# Fitting a helical minibinder to LolA

How can a small helical protein cover greasy side chains while also satisfying the polar and charged groups among them? That is the problem posed by the outer membrane lipoprotein carrier protein LolA from Flavobacteriales, where strands bearing aliphatic residues and tyrosines lie beside loops and helices rich in aspartate and glutamate. Every structure and effect on binding described here comes from computation, with nothing measured by experiment.

Target sequence: MKHLRIMKSFVAVILTVCCSIWGWAQDANALLEKLSEQARSYGSIEATYTSTMVDKVSNFEATQAGIIYVDGDKFSLDIGDYLIISDGETIWTYEPAVNDCYVDDAELMAEDGMDPSKLFTIWEDDFKNEWKGAVDLNGESLVQINLFPLTVDEKPFHTIQLFINEKDLELRRAVVKGREGTDVTYDVGSFNPRADVPASTFTFDPEKFPGVNMVDNRI

Starting minibinder, 68 residues: GWFAKLARRLRRAGVPPEAEVPMRKWERLIEEVRESGRATMRDFLALFFMFQQLFAAVAEYRRERARR

Each design carries mutations in the binder and is compared with the baseline, the best design up to that point.

## Design 1

True or false: would changing Leu45 to Trp and Phe48 to Lys, both in helix 3, favor binding? False; the pair is predicted to disfavor it strongly and is discarded.

Leu45 lies against the target's Met114 and Leu119, whereas tryptophan meets Leu119 and Ile122. Phe48 nestles among the target's Leu77, Ile84 and Met114, but lysine only grazes Tyr186. Trading a ring for a charge in this greasy patch is probably costly, though neither mutation is tested alone.

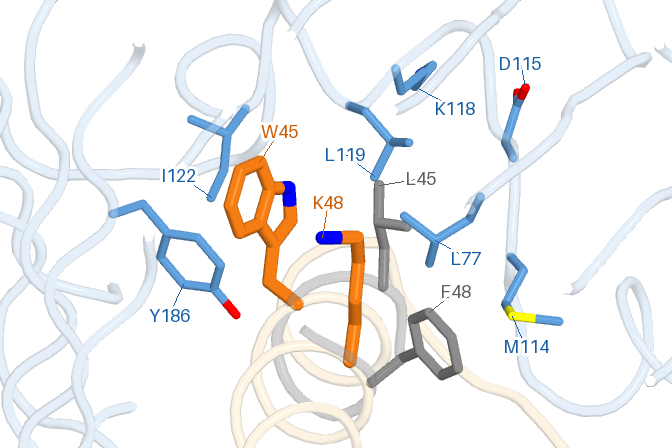
Leu45 to Trp and Phe48 to Lys near the target's Leu77, Met114 and Leu119, with old side chains gray, new ones orange and target residues blue. These views use one predicted model apiece and draw its polar contacts as dashes; the discussion ignores those that don't recur across predictions.

## Design 2

Would Glu18 to Leu in helix 2, with Phe49 to Trp in helix 3, improve, impair or maintain binding? They likely impair it greatly, so the baseline stands.

Glu18 rests on the target's Phe60, and Phe49 fits among the target's Ile68, Leu77, Leu119 and Tyr186. The mutant cannot be placed reliably, so its contacts cannot tell us which change is responsible.

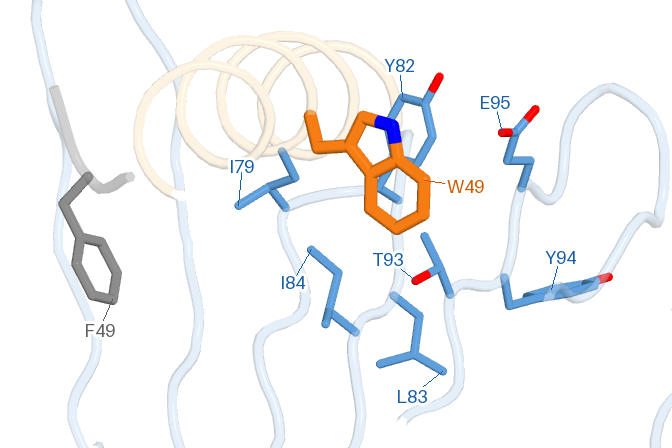
Phe49 to Trp, laid onto the baseline's pose, with the target's Ile79, Tyr82 and Ile84.

## Design 3

Does Glu32 to Tyr, in helix 2, reduce the binder's affinity? Yes, predicted affinity falls sharply, and glutamate stays.

Glu32 forms a salt bridge with the target's Arg179, although it also sits near the target's like-charged Glu180. Neutral tyrosine would remove both attraction and repulsion. The attraction may matter more here, but the mutant's binding position is too uncertain to say.

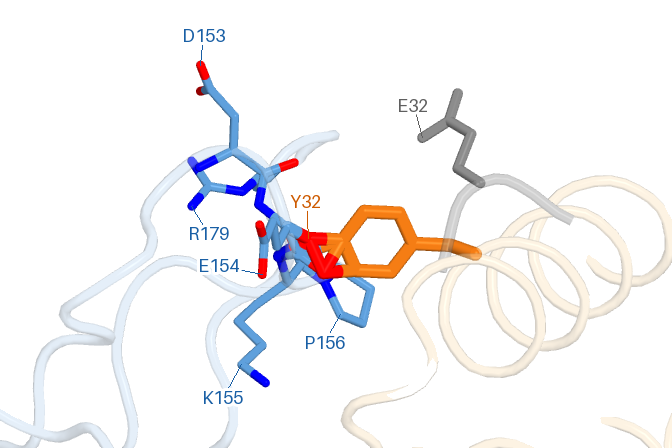
Glu32 to Tyr beside the target's Lys155, Pro156 and Arg179.

## Design 4

True or false: relative to the baseline, would Phe49 to Asn favor binding? False; predicted binding is about the same, and the mutation is not kept.

Asparagine gives up the ring's contacts with the target's Ile68, Leu77 and Leu119, but touches the target's Val184 and hydrogen-bonds to Tyr186. A polar contact with this tyrosine may help offset the lost packing.

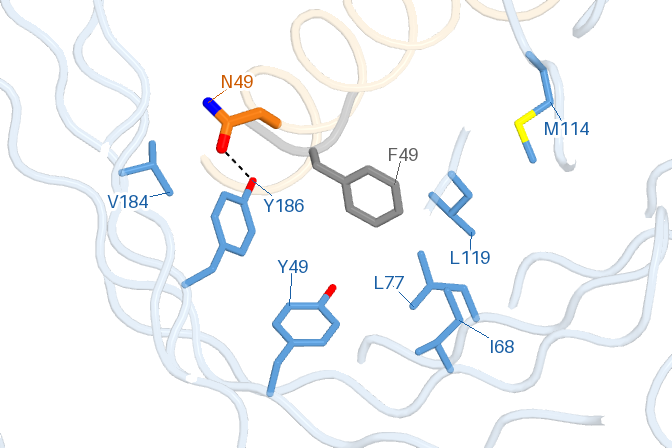
Phe49 to Asn among the target's Leu77, Val184 and Tyr186.

## Design 5

Is Arg9 to Tyr, in helix 1, expected to improve, impair or maintain binding? It likely impairs it severely, and the baseline is unchanged.

Arg9 lies against the target's Tyr102 and pairs with its Asp104. Tyrosine cannot supply that charge, and the mutant has no dependable modelled position. Yet design 4 loses the same salt bridge without penalty, so the bridge is an incomplete explanation.

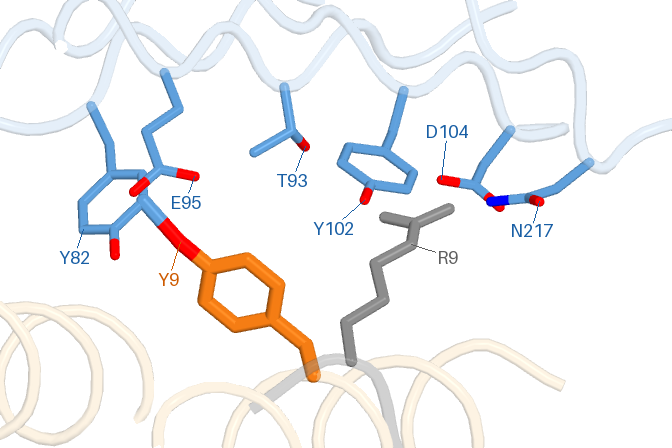
Arg9 to Tyr near the target's Tyr102 and Asp104.

## Design 6

Does Phe3 to Lys, near the start of helix 1, reduce affinity? Yes, the computed loss is large, and the mutation is dropped.

Phe3 leans on the target's Asp112 and Met114, with a hydrogen bond from its backbone to Asp112. Lysine might seem a natural partner for aspartate, but no trustworthy complex emerges. The ring's packing may be what this spot needs.

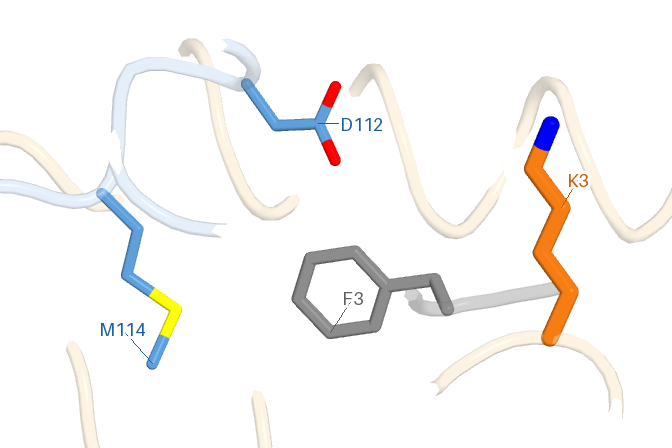
Phe3 to Lys beside the target's Asp112 and Met114.

## Design 7

True or false: would Phe3 to Asp favor binding? False; it is predicted to weaken binding greatly, so Phe3 remains.

Again the binder's placement is unresolved. Aspartate could repel the target's Asp112, but since both charges fare badly, losing the hydrophobic ring is the simpler inference.

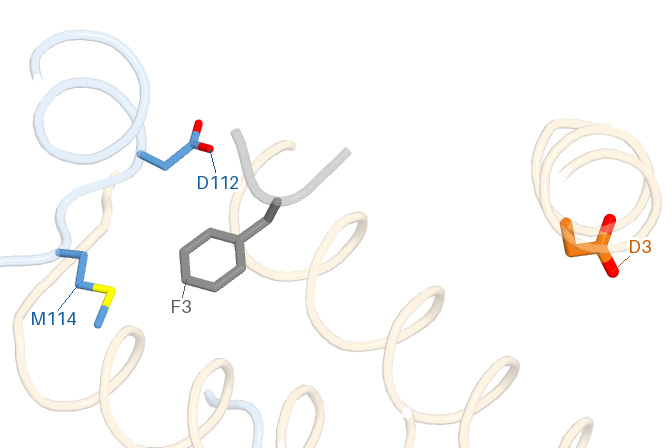
Phe3 to Asp, laid onto the baseline's pose, with the target's Asp112 and Met114.

## Design 8

Would Phe55 to Ala, in helix 3, improve, impair or maintain binding? It likely improves it greatly, and this design becomes the baseline.

Phe55 contacts the target's Ile79 and Tyr82, while alanine reaches only Tyr82. The binder's Phe48 and Phe51 now meet Ile79, and its Trp2 gains a hydrogen bond to the target's Thr93. Some contacts disappear, including the salt bridge from binder Arg9. Removing a bulky ring plausibly lets its neighbors settle more snugly.

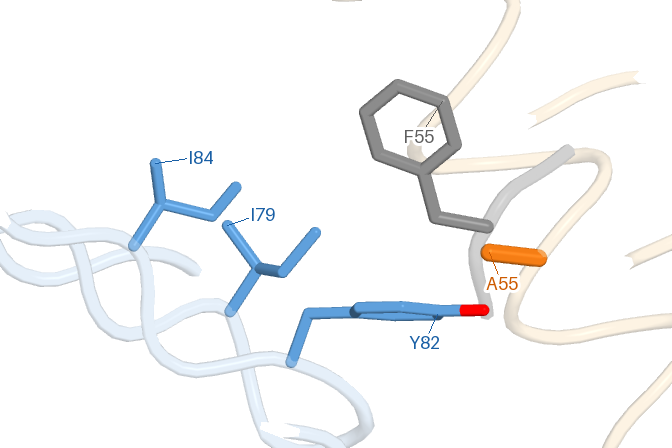
Phe55 to Ala near the target's Ile79, Tyr82 and Ile84.

## Design 9

Do Ala39 to His, in the loop before helix 3, and Ala46 to Tyr, within that helix, reduce affinity? No, they raise predicted affinity, and both join Ala55 in the baseline.

Ala39 touches the target's Asp112; histidine spreads across Glu111 to Gly113 and hydrogen-bonds to the Glu111 backbone. Ala46 meets only the target's Pro156; tyrosine also reaches Val176 and Val184 and bonds to the backbone of Thr182. A ring with a polar tip seems suited to valines beside an available backbone group, but this comparison cannot divide the credit.

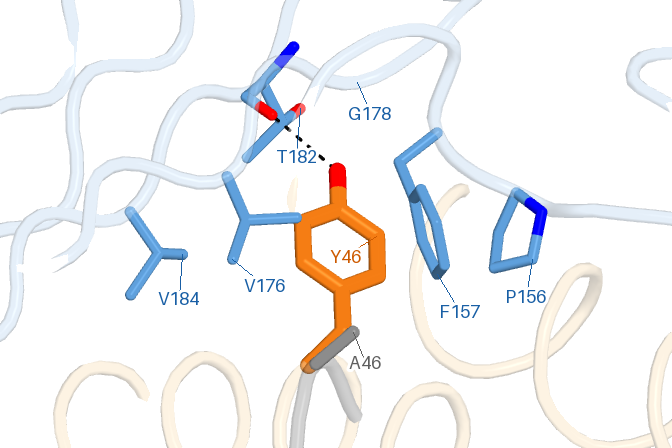
Ala46 to Tyr among the target's Pro156, Val176, Thr182 and Val184.

## Design 10

True or false: would Arg28 to Leu, in helix 2, favor binding? False; modelled binding is essentially unaffected, and arginine is retained.

Arg28 makes a salt bridge with the target's Glu180, whereas leucine finds no lasting partner. That ion pair apparently adds little, as is common when water competes for the charges.

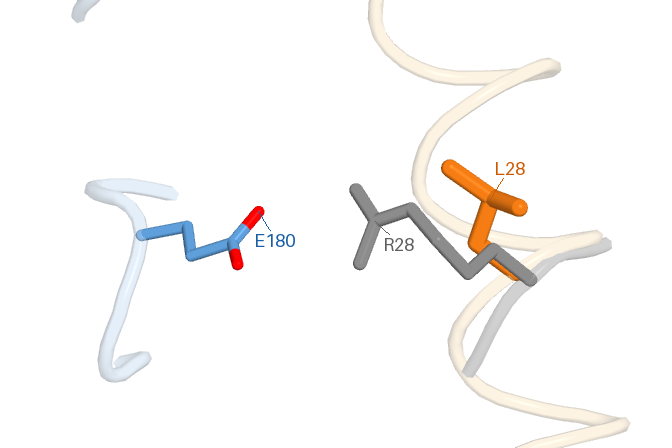
Arg28 to Leu beside the target's Glu180.

## Design 11

Would Phe3 to Lys, combined with Ala59 to Asn in helix 3, improve, impair or maintain binding? The pair likely impairs it badly, and neither is kept.

Asparagine preserves alanine's contact with the target's Asp81 and adds a hydrogen bond. Lys3, however, leaves the target's Asp112 and merely brushes Leu108, while binder Trp2 loses its backbone hydrogen bonds and its contact with the target's Met109. Given design 6, the lysine is the probable cause.

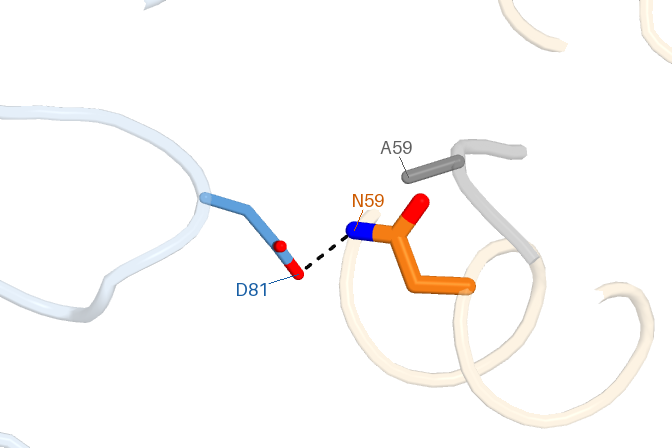
Ala59 to Asn next to the target's Asp81.

## Design 12

Does Arg42 to Ala, early in helix 3, reduce affinity? No, predicted affinity stays about level, and the baseline keeps arginine.

Arg42 hydrogen-bonds to the target's backbone at Ile122, Glu124 and Asp125, pairs with Asp126, and lies against Ile122, Phe127 and Phe157. Alanine retains only the Phe157 contact. New packing by the binder's Thr40, Met41 and Tyr46 may compensate, so a well-connected residue need not be indispensable.

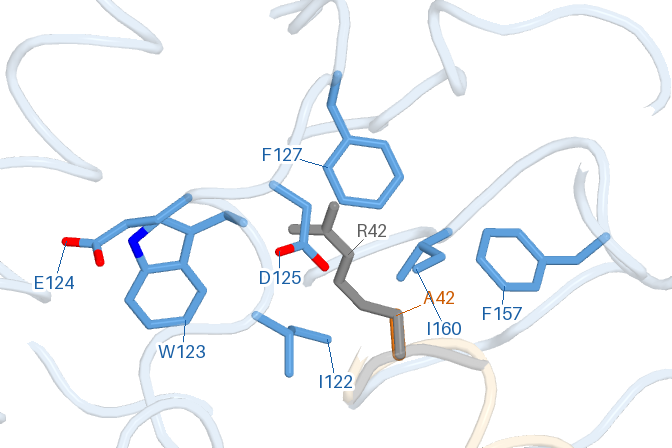
Arg42 to Ala near the target's Ile122, Glu124, Asp125 and Phe157.

## Design 13

True or false: would Val33 to Leu in helix 2, with Gln52 to Met in helix 3, favor binding? False; they are predicted to disfavor it and are set aside.

Either residue at binder position 33 touches the target's Pro156. Gln52 hydrogen-bonds to the target's Tyr49, Ser51 and Ala65 backbone, whereas methionine offers only packing against Tyr49, Leu77 and Ile79. The missing bonds are a plausible cause, though Leu33 may contribute.

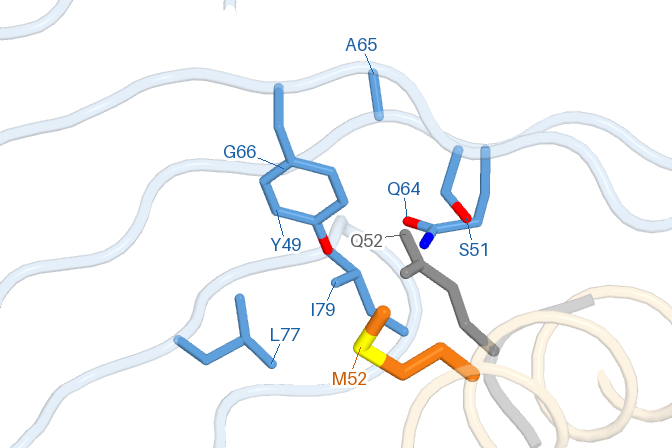
Gln52 to Met among the target's Tyr49, Ser51, Ala65 and Ile79.

## Design 14

Are Lys5 to Trp in helix 1 and Gln53 to Met in helix 3 expected to improve, impair or maintain binding? They likely impair it heavily, so the baseline holds.

Lys5 pairs with the target's Asp104 and touches Leu108; tryptophan instead rests on the target's Thr93 and Tyr102. Methionine lies broadly across the target's strands but lacks glutamine's hydrogen bonds to the target's Ser51. Both mutations exchange polar partnerships for packing, and either could account for the loss.

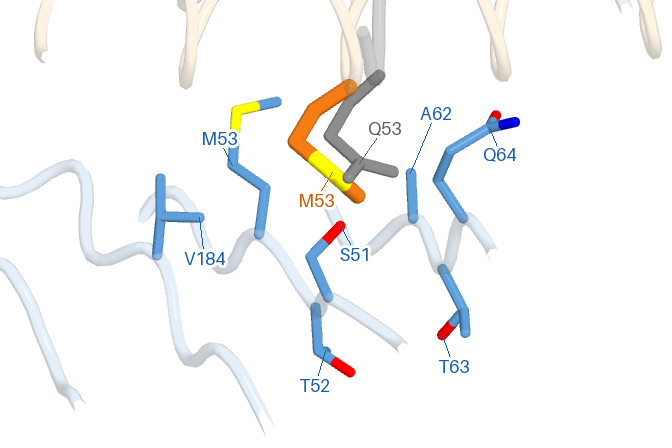
Gln53 to Met near the target's Ser51, Met53, Ala62 and Gln64.

## Design 15

Does changing His39 back to Ala reduce affinity? No, computed affinity is left much as it is, and the baseline retains histidine.

Alanine loses the hydrogen bond to the target's Glu111 backbone and only skims Glu111 to Gly113. Since this makes little difference, Tyr46 probably supplies most of the gain in design 9.

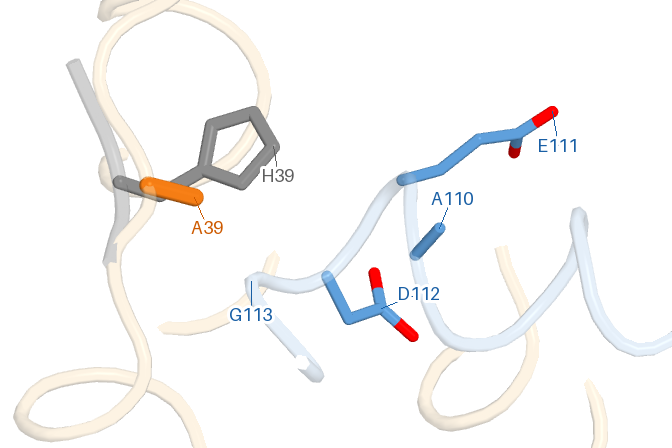
His39 to Ala beside the target's Glu111, Asp112 and Gly113.

## What does this target want from a binder?

Design 9 is the best overall. It carries Phe55 to Ala, Ala39 to His and Ala46 to Tyr, and is predicted to bind far better than the start, with a confidently modelled interface.

Final sequence: GWFAKLARRLRRAGVPPEAEVPMRKWERLIEEVRESGRHTMRDFLYLFFMFQQLAAAVAEYRRERARR

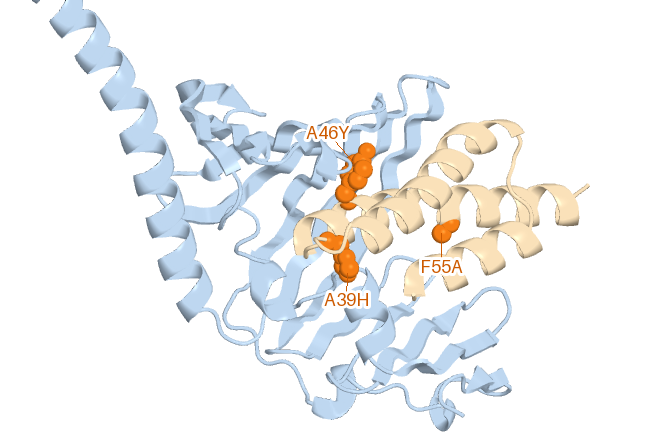
The whole final complex, with the target pale blue, the binder pale orange and side chains that differ from the start as orange spheres.

The predictions favor bulk in particular places along the binder: a small residue at 55, tyrosine at 46 reaching the target's valines, and phenylalanine at 3 and probably 48. They also favor keeping Arg9 and Glu32, for unclear reasons. Paired mutations suggest retaining hydrogen-bonding glutamines at 52 and 53 and a positive charge at 5.

Binder positions 28, 39 and 42 tolerate the substitutions tried, and 49 accepts asparagine. The predictions argue against charges in place of the rings at 3 and probably 48, against a large ring at 55 and, more tentatively, against greasy replacements for the polar side chains facing the target's Ser51 and Asp104.